The binder covers a surface of helices and connecting loops on a phage tail assembly protein from Rhodocyclales, where leucines and methionines lie beside charged side chains. It is a 73-residue minibinder that meets this surface with two helices and the loop between them. All structures and binding changes here are computed, not measured.

Target sequence: MDTKTITLETPLPRGETKIDSLTLRKPNVGALRGVSLRALLDMEANAIATVLPRISEPCLVAAEINTMAAPDLLQTGMVIAGFFLPREALAEANASVGSLT

Starting binder: MTKAERIEALLEANRQNVDAAFDANGVDDIEIAGDEEMMEKARRILTMLAPDLVEFMSRLSAALASEEDEENN

Folding the sequences together gives this model.
């Protein structure tokens, strides 16, 4: 799955409007650059806040993410972690074939 | 337990699982930067952790959904 849409339990204010849902795309290496894998898997807010603006539609900034309700932040972290699981299994299969040749 | 306490307990159990997976692979952390050696270690860690991570996310999702005194059912 290349994208996942989340409905925010607590919409985020943005000027005269509000953001009530996010669509997250599967992060590439660039979106994950400089991010601690341990911190992401631990659901640490700083790691999520670093990745989230790189993959979200609408694009969020760190200040907005820092005001997210904890349930919404954790849900985004789970979506990010979920992208690792299916693709890591497929990447493992491809890497095994490449290594053996 | 309160909802917050249940969520924190799940986060703590997940941290212990993550710690165990990194320890088993002899790695303190991985910074994702496209280094092939580090990405192979990340893949091994994620493969090892996968069952626990799936369980954690399932339980965390359920705990987050159960917040509701606001749910009037």
């Amino acid at each position: 799955m290349d994208t996942k849409t989340i409905t925010l339990e607590t919409p985020l204010p943005r000027g005269e409007t509000k953001i009530d849902s996010l669509t997250l795309r599967k992060p590439n290496v660039g979106a994950l650059r400089g991010v601690s894998l341990r911190a992401l898997l631990d659901m640490e807010a700083n790691a999520i806040a670093t990745v989230l603006p790189r993959i979200s539609e609408p694009c969020l900034v760190a200040a907005e993410i820092n005001t997210m309700a904890a349930p919404d932040l954790l849900q985004t972290g789970m979506v990010i972690a979920g992208f690792f699981l299916p693709r890591e299994a497929l990447a493992e299969a491809n890497a095994s074939v490449g290594s053996l040749t | 337990m309160t909802k917050a306490e249940r969520i924190e307990a799940l986060l703590e159990a997940n941290r212990q699982n993550v710690d165990a997976a990194f320890d088993a692979n002899g790695v303190d952390d991985i910074e994702i930067a496209g280094d092939e050696e580090m990405m192979e270690k990340a893949r091994r860690i994620l493969t090892m952790l996968a069952p626990d991570l799936v369980e954690f996310m399932s339980r965390l999702s359920a705990a987050l959904a159960s917040e509701e005194d606001e749910e009037n059912n």

Each mutant is built on, and compared with, the template: the best design so far.

## Mutant 1

I only have budget for mutants that improve binding. Does F22L+M57L+S58R qualify?

Prediction: It doesn't; binding is about flat. In the binder's first helix, the smaller Leu22 keeps target Arg38 but loses Leu37. In the second, Leu57 holds target Met78 and trades Gly82 for Ala81, while Arg58 reaches target Val97. The gains and losses may cancel.

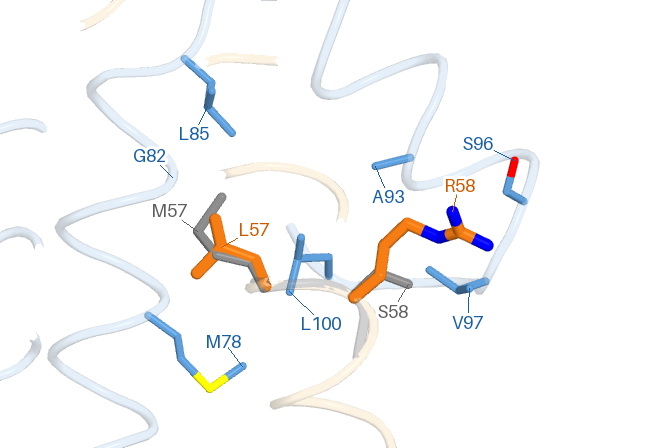
M57L+S58R near target Met78 and Val97, with old side chains gray, new ones orange and target residues blue. Only one of the repeated predictions is pictured each time, with dashes for its possible hydrogen bonds; the text goes by what most predictions agree on, which may be fewer bonds.

## Mutant 2

Does V18E+I30L+G34M+L60I bind more tightly than the template?

Prediction: No, far less tightly, and with no reliable pose. The binder's Val18 rests on target Leu41, so glutamate plausibly puts a charge on a greasy surface. The accompanying loop and second-helix replacements may contribute.

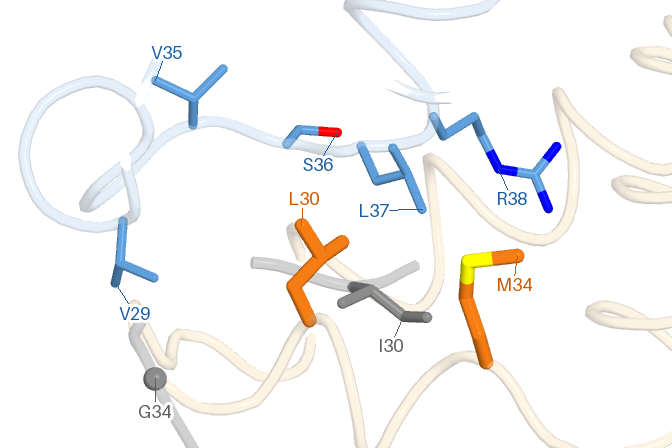
I30L+G34M overlaid on the template's pose, near target Val29 and Leu37.

## Mutant 3

Is R15Y+I32L+E67A something I'd regret ordering?

Prediction: Not really; binding is essentially unchanged. Binder Tyr15 lies against target Asp42, as arginine did. The loop's Leu32 keeps target Leu32 and Leu37 and adds Phe84, but loses a backbone hydrogen bond to target Gly34. Binder position 67 makes no lasting contact either way.

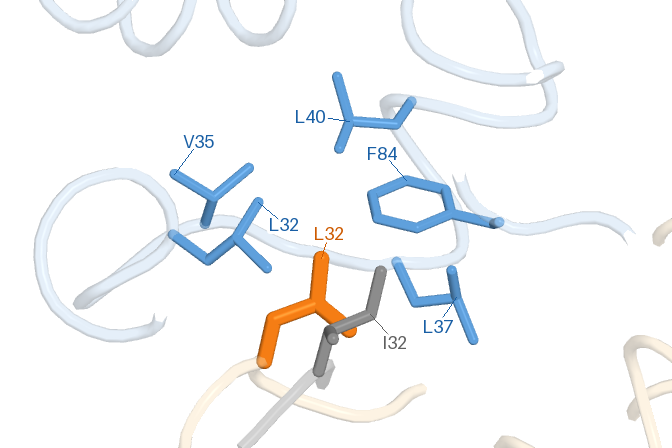
I32L among target Leu32, Leu37 and Phe84.

## Mutant 4

Does F22W+E31V+L60I+E67A earn a place in a budget reserved for tighter binders?

Prediction: It doesn't; binding goes down. Binder Trp22 adds target Leu41, Ile60 adds target Leu74, and Val31 stays against target Gly34. However, binder Ile32 loses target Leu37, perhaps because the bulky tryptophan disturbs the neighboring loop.

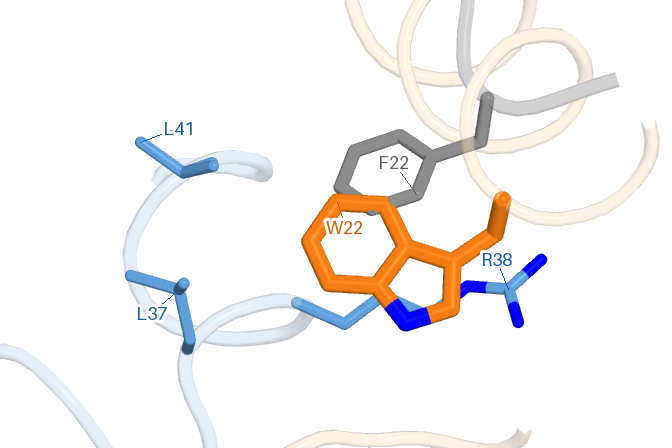
F22W beside target Leu37, Arg38 and Leu41.

## Mutant 5

Does I30V+I32L+M57L hold the target more tightly than the template does?

Prediction: No, about as tightly. Binder Val30 preserves both the packing and the backbone hydrogen bond with target Leu37. Binder Leu32 and Leu57 also keep their main hydrophobic partners, which suggests these sites accept similar nonpolar shapes.

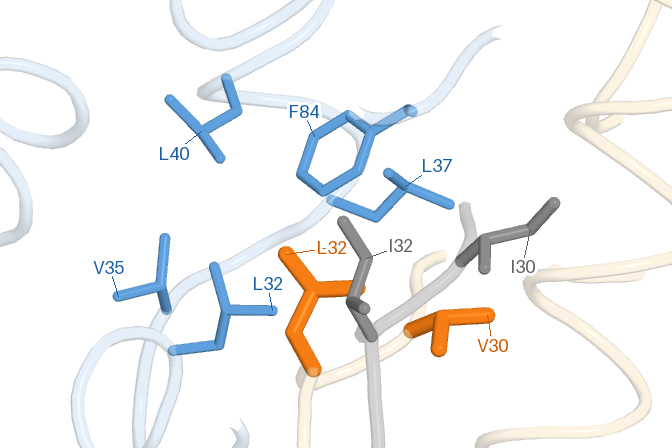
I30V+I32L near target Val35 and Leu37.

## Mutant 6

Would I regret ordering V18D+D29I+E68F?

Prediction: Probably; binding gets much worse, and the pose is uncertain. An acid again replaces the binder valine touching target Leu41. Isoleucine also lacks the side-chain oxygens with which binder Asp29 can hydrogen-bond to target Ser36 and the Arg38 backbone. Either could matter.

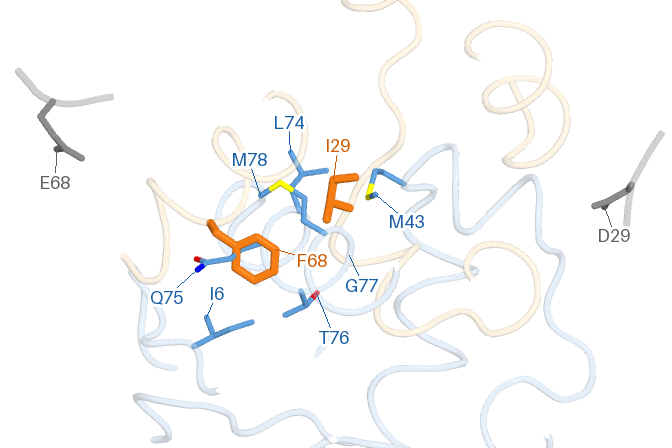
D29I+E68F overlaid on the template's pose, with target Leu74 and Met78 among the residues drawn.

## Mutant 7

I can only pay for improvements. Does D19F+D29G+I30L+E31N qualify?

Prediction: It doesn't; binding is roughly flat. Binder Phe19 replaces a salt bridge to target Arg38 with packing, and Gly29 gives up the aspartate's hydrogen bonds. Binder Leu30 keeps its backbone bond to target Leu37, so that pairing may matter more than the lost polar contacts.

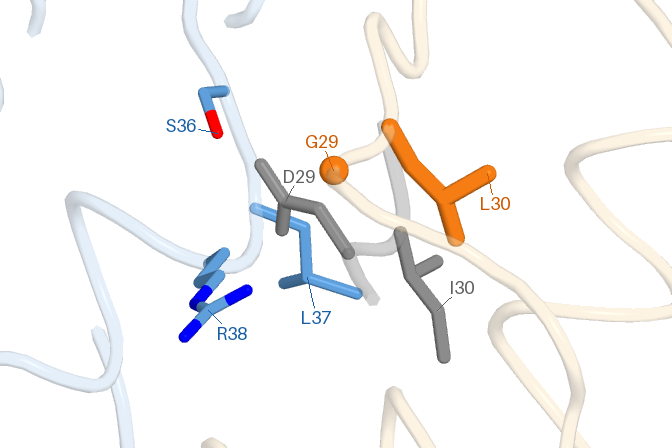
D29G+I30L along target Ser36, Leu37 and Arg38.

## Mutant 8

Does R15N+F22D+D29E+E31N bind more tightly than the template?

Prediction: No, much less tightly, with no dependable pose. Aspartate removes the binder's Phe22 ring from target Leu37 and Arg38, a likely cost in nonpolar packing. The longer Glu29 might also fit poorly beside target Ser36.

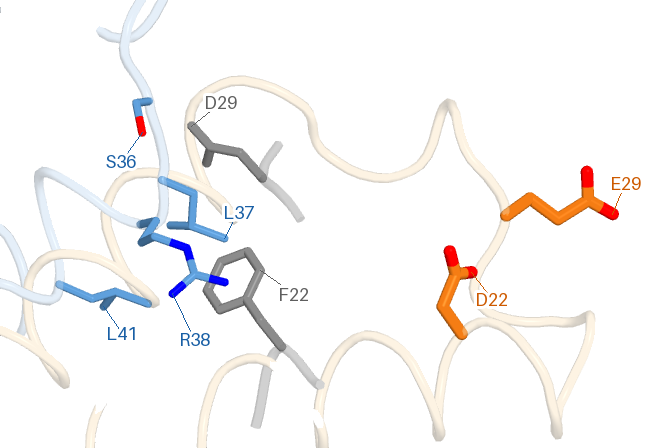
F22D+D29E overlaid on the template's pose, near target Leu37 and Arg38.

## Mutant 9

Is D28K+L46R+F56E an order I'd regret?

Prediction: Probably; binding falls sharply, and no convincing pose emerges. Charges replace binder Leu46, which sits on target Leu41 and Phe84, and binder Phe56, which covers target Met43. Burying them is likely costly, and binder Lys28 could also repel target Arg38.

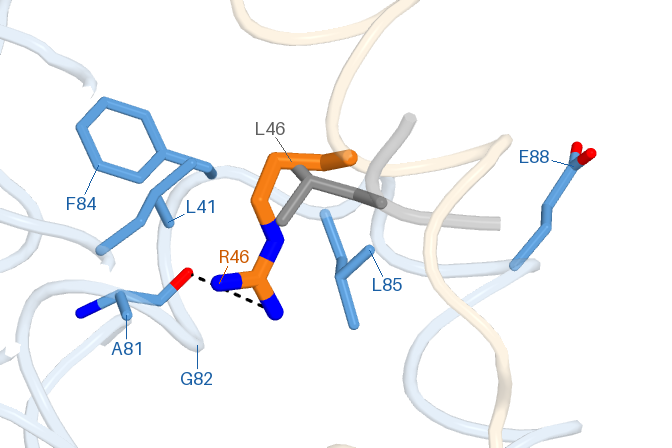
L46R near target Leu41 and Phe84.

## Mutant 10

My budget covers only gains in binding. Does R15N+I32W+A33K+L64M make the cut?

Prediction: It doesn't; binding stays about level. Binder Trp32 still packs against target Leu32 and Leu37, suggesting room for a large ring. Binder Asn15 keeps target Asp42, Lys33 only grazes the target, and Met64 adds target Met78.

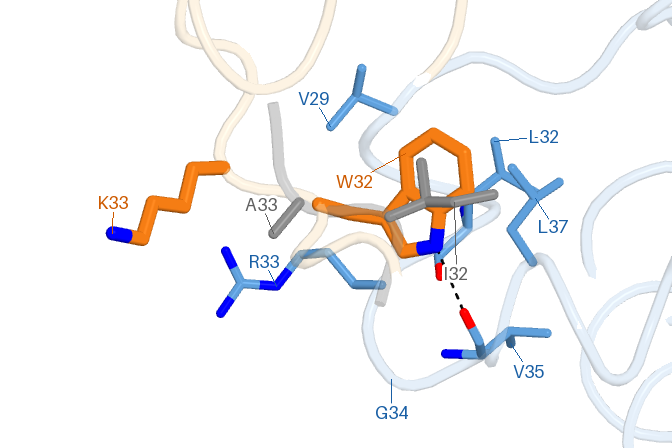
I32W+A33K near target Val29, Leu32 and Arg33.

## Mutant 11

Does F22L+I32L+S58R+E67K bind more tightly than the template?

Prediction: Yes, more tightly, and it becomes the new template. Binder Leu32 nestles against target Leu32, Val35 and Leu37. With the smaller Leu22 on target Arg38, binder Val18 also reaches that arginine and Asp28 forms a salt bridge to it. Binder Arg58 and Lys67 make no lasting contact. All but E67K appeared in neutral mutants, so no single replacement can claim the gain.

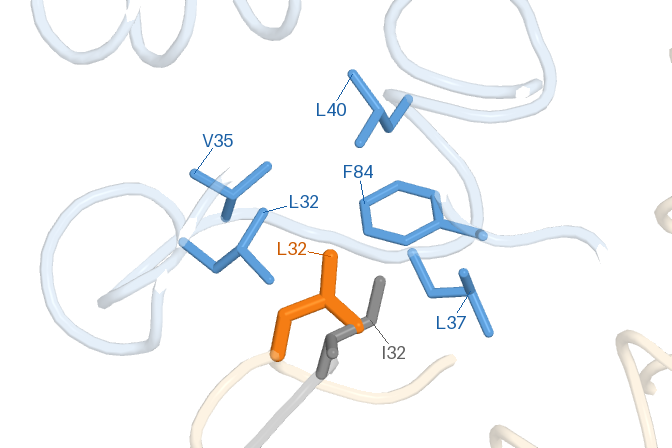
I32L among target Leu32, Val35 and Leu37.

## Mutant 12

Would I be sorry to have ordered R15K+L22N+A42P+L60T?

Prediction: Probably; binding gets far worse. Binder Asn22 scarcely reaches target Arg38, and Thr60 offers less nonpolar surface to target Met78. Proline may also distort the binder's second helix, while the loop loses contacts with target Val29 and Leu32.

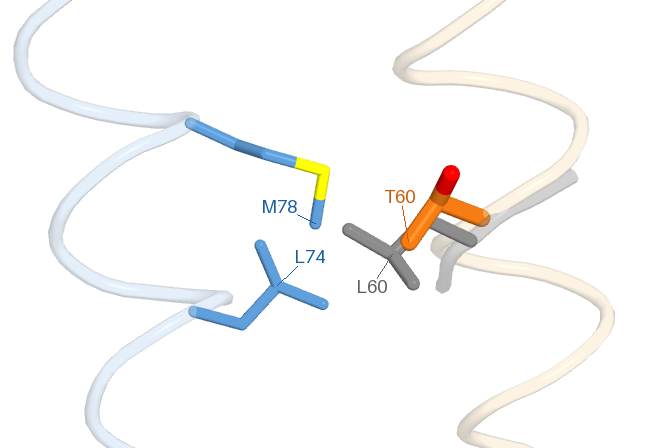
L60T beside target Leu74 and Met78.

## Mutant 13

With funds only for better binders, does D29E+L32Q+L64T qualify?

Prediction: It doesn't; binding drops steeply. Binder Glu29 loses the aspartate's hydrogen bonds, and Gln32 loses both the hydrophobic packing and the backbone bond to target Val35. Binder Thr64 lets go of target Leu74. Since glycine was tolerated at 29, the new polar residues at 32 and 64 are strong suspects.

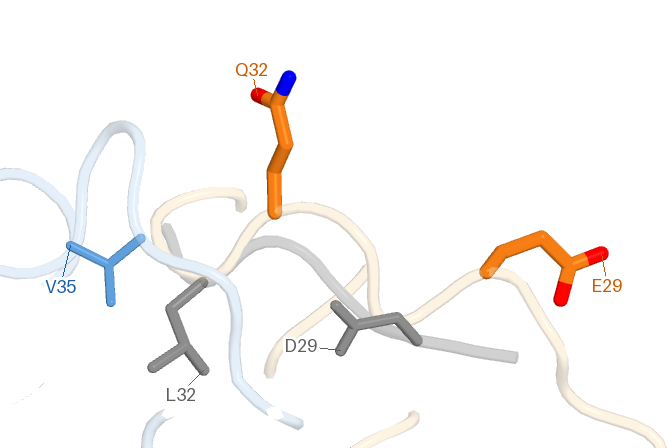
D29E+L32Q with target Val35, the old binder overlaid on the new pose.

## Mutant 14

Does N14D+D28L+E31M+L49F grip the target more tightly than the template?

Prediction: No, far less tightly, and its pose is unreliable. Aspartate lacks the amide with which binder Asn14 probably donates its hydrogen bond to the target's Leu41 backbone. Binder Leu28 cannot form the salt bridge to target Arg38. Both are plausible losses.

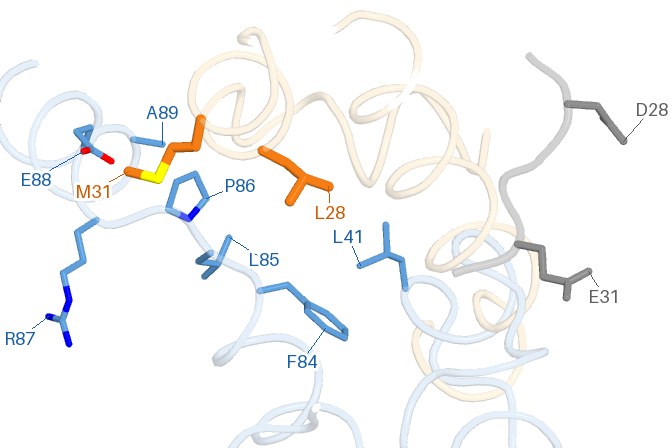
D28L+E31M overlaid on the template's pose, with target Phe84 and Leu85 among the residues drawn.

## Mutant 15

Is M39Q+E55R+M57L something I'd regret ordering?

Prediction: No, it improves binding, and becomes the template. In the second helix, Leu57 keeps target Met78, Gln39 just brushes target Val29, and Arg55 has no lasting partner. Binder Leu46 gains target Leu37, and Val54 gains target Leu85. The helix may sit better, though the replacements' own contacts don't explain the gain.

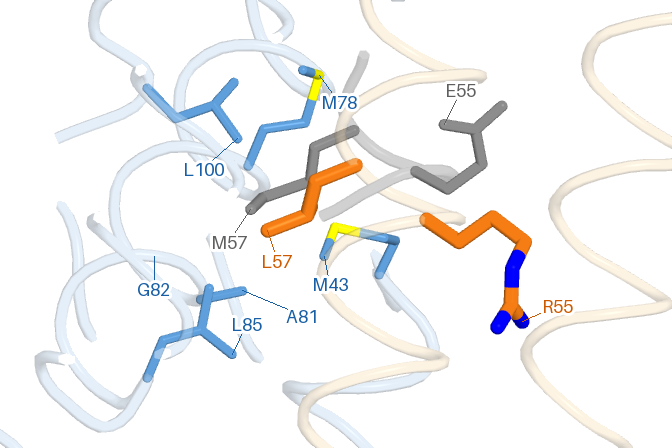
E55R+M57L near target Met43 and Met78.

## Mutant 16

I'm still buying only improvements. Does N14L+R15K+Q39I+F56V qualify?

Prediction: It doesn't; binding goes far down, with no trustworthy pose. Leucine cannot make binder Asn14's hydrogen bond to target Leu41, and valine offers target Met43 much less surface than binder Phe56 did. Either may loosen the interface.

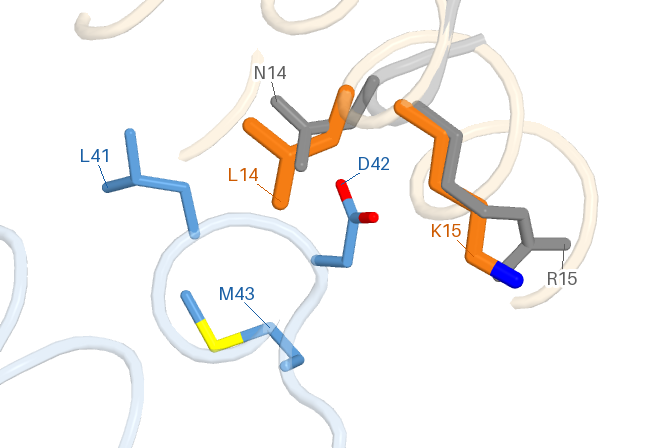
N14L+R15K beside target Leu41, Asp42 and Met43.

## What this target wants

The best design is mutant 15, which carries F22L+I32L+M39Q+E55R+M57L+S58R+E67K and is predicted to bind far better than the start.

Final binder: MTKAERIEALLEANRQNVDAALDANGVDDIELAGDEEMQEKARRILTMLAPDLVRFLRRLSAALASKEDEENN

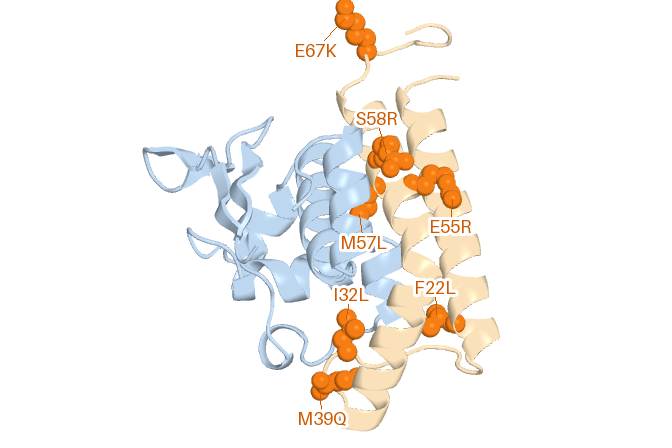
The final complex, with the target pale blue, the binder pale orange and replaced side chains as orange spheres.

The predictions favor a binder loop whose positions 30 and 32 pair with the backbone of target Leu37 and Val35 and carry hydrophobic side chains. The first helix does best with nonpolar Val18 and Leu22 against target Leu41 and Arg38, with Asn14 bonding to the Leu41 backbone and the loop's Asp28 pairing with Arg38. Along the second helix, the models favor hydrophobic residues at 46, 56, 57, 60 and 64, covering target Phe84, Met43, Met78 and Leu74. Binder positions 15, 19 and 31 look more forgiving.

Avoid charged or polar side chains at the nonpolar sites, and be wary of replacing binder Asn14 or Asp28. Every mutant that did either was predicted to bind far worse, although each carried several replacements, so the individual causes remain inferences.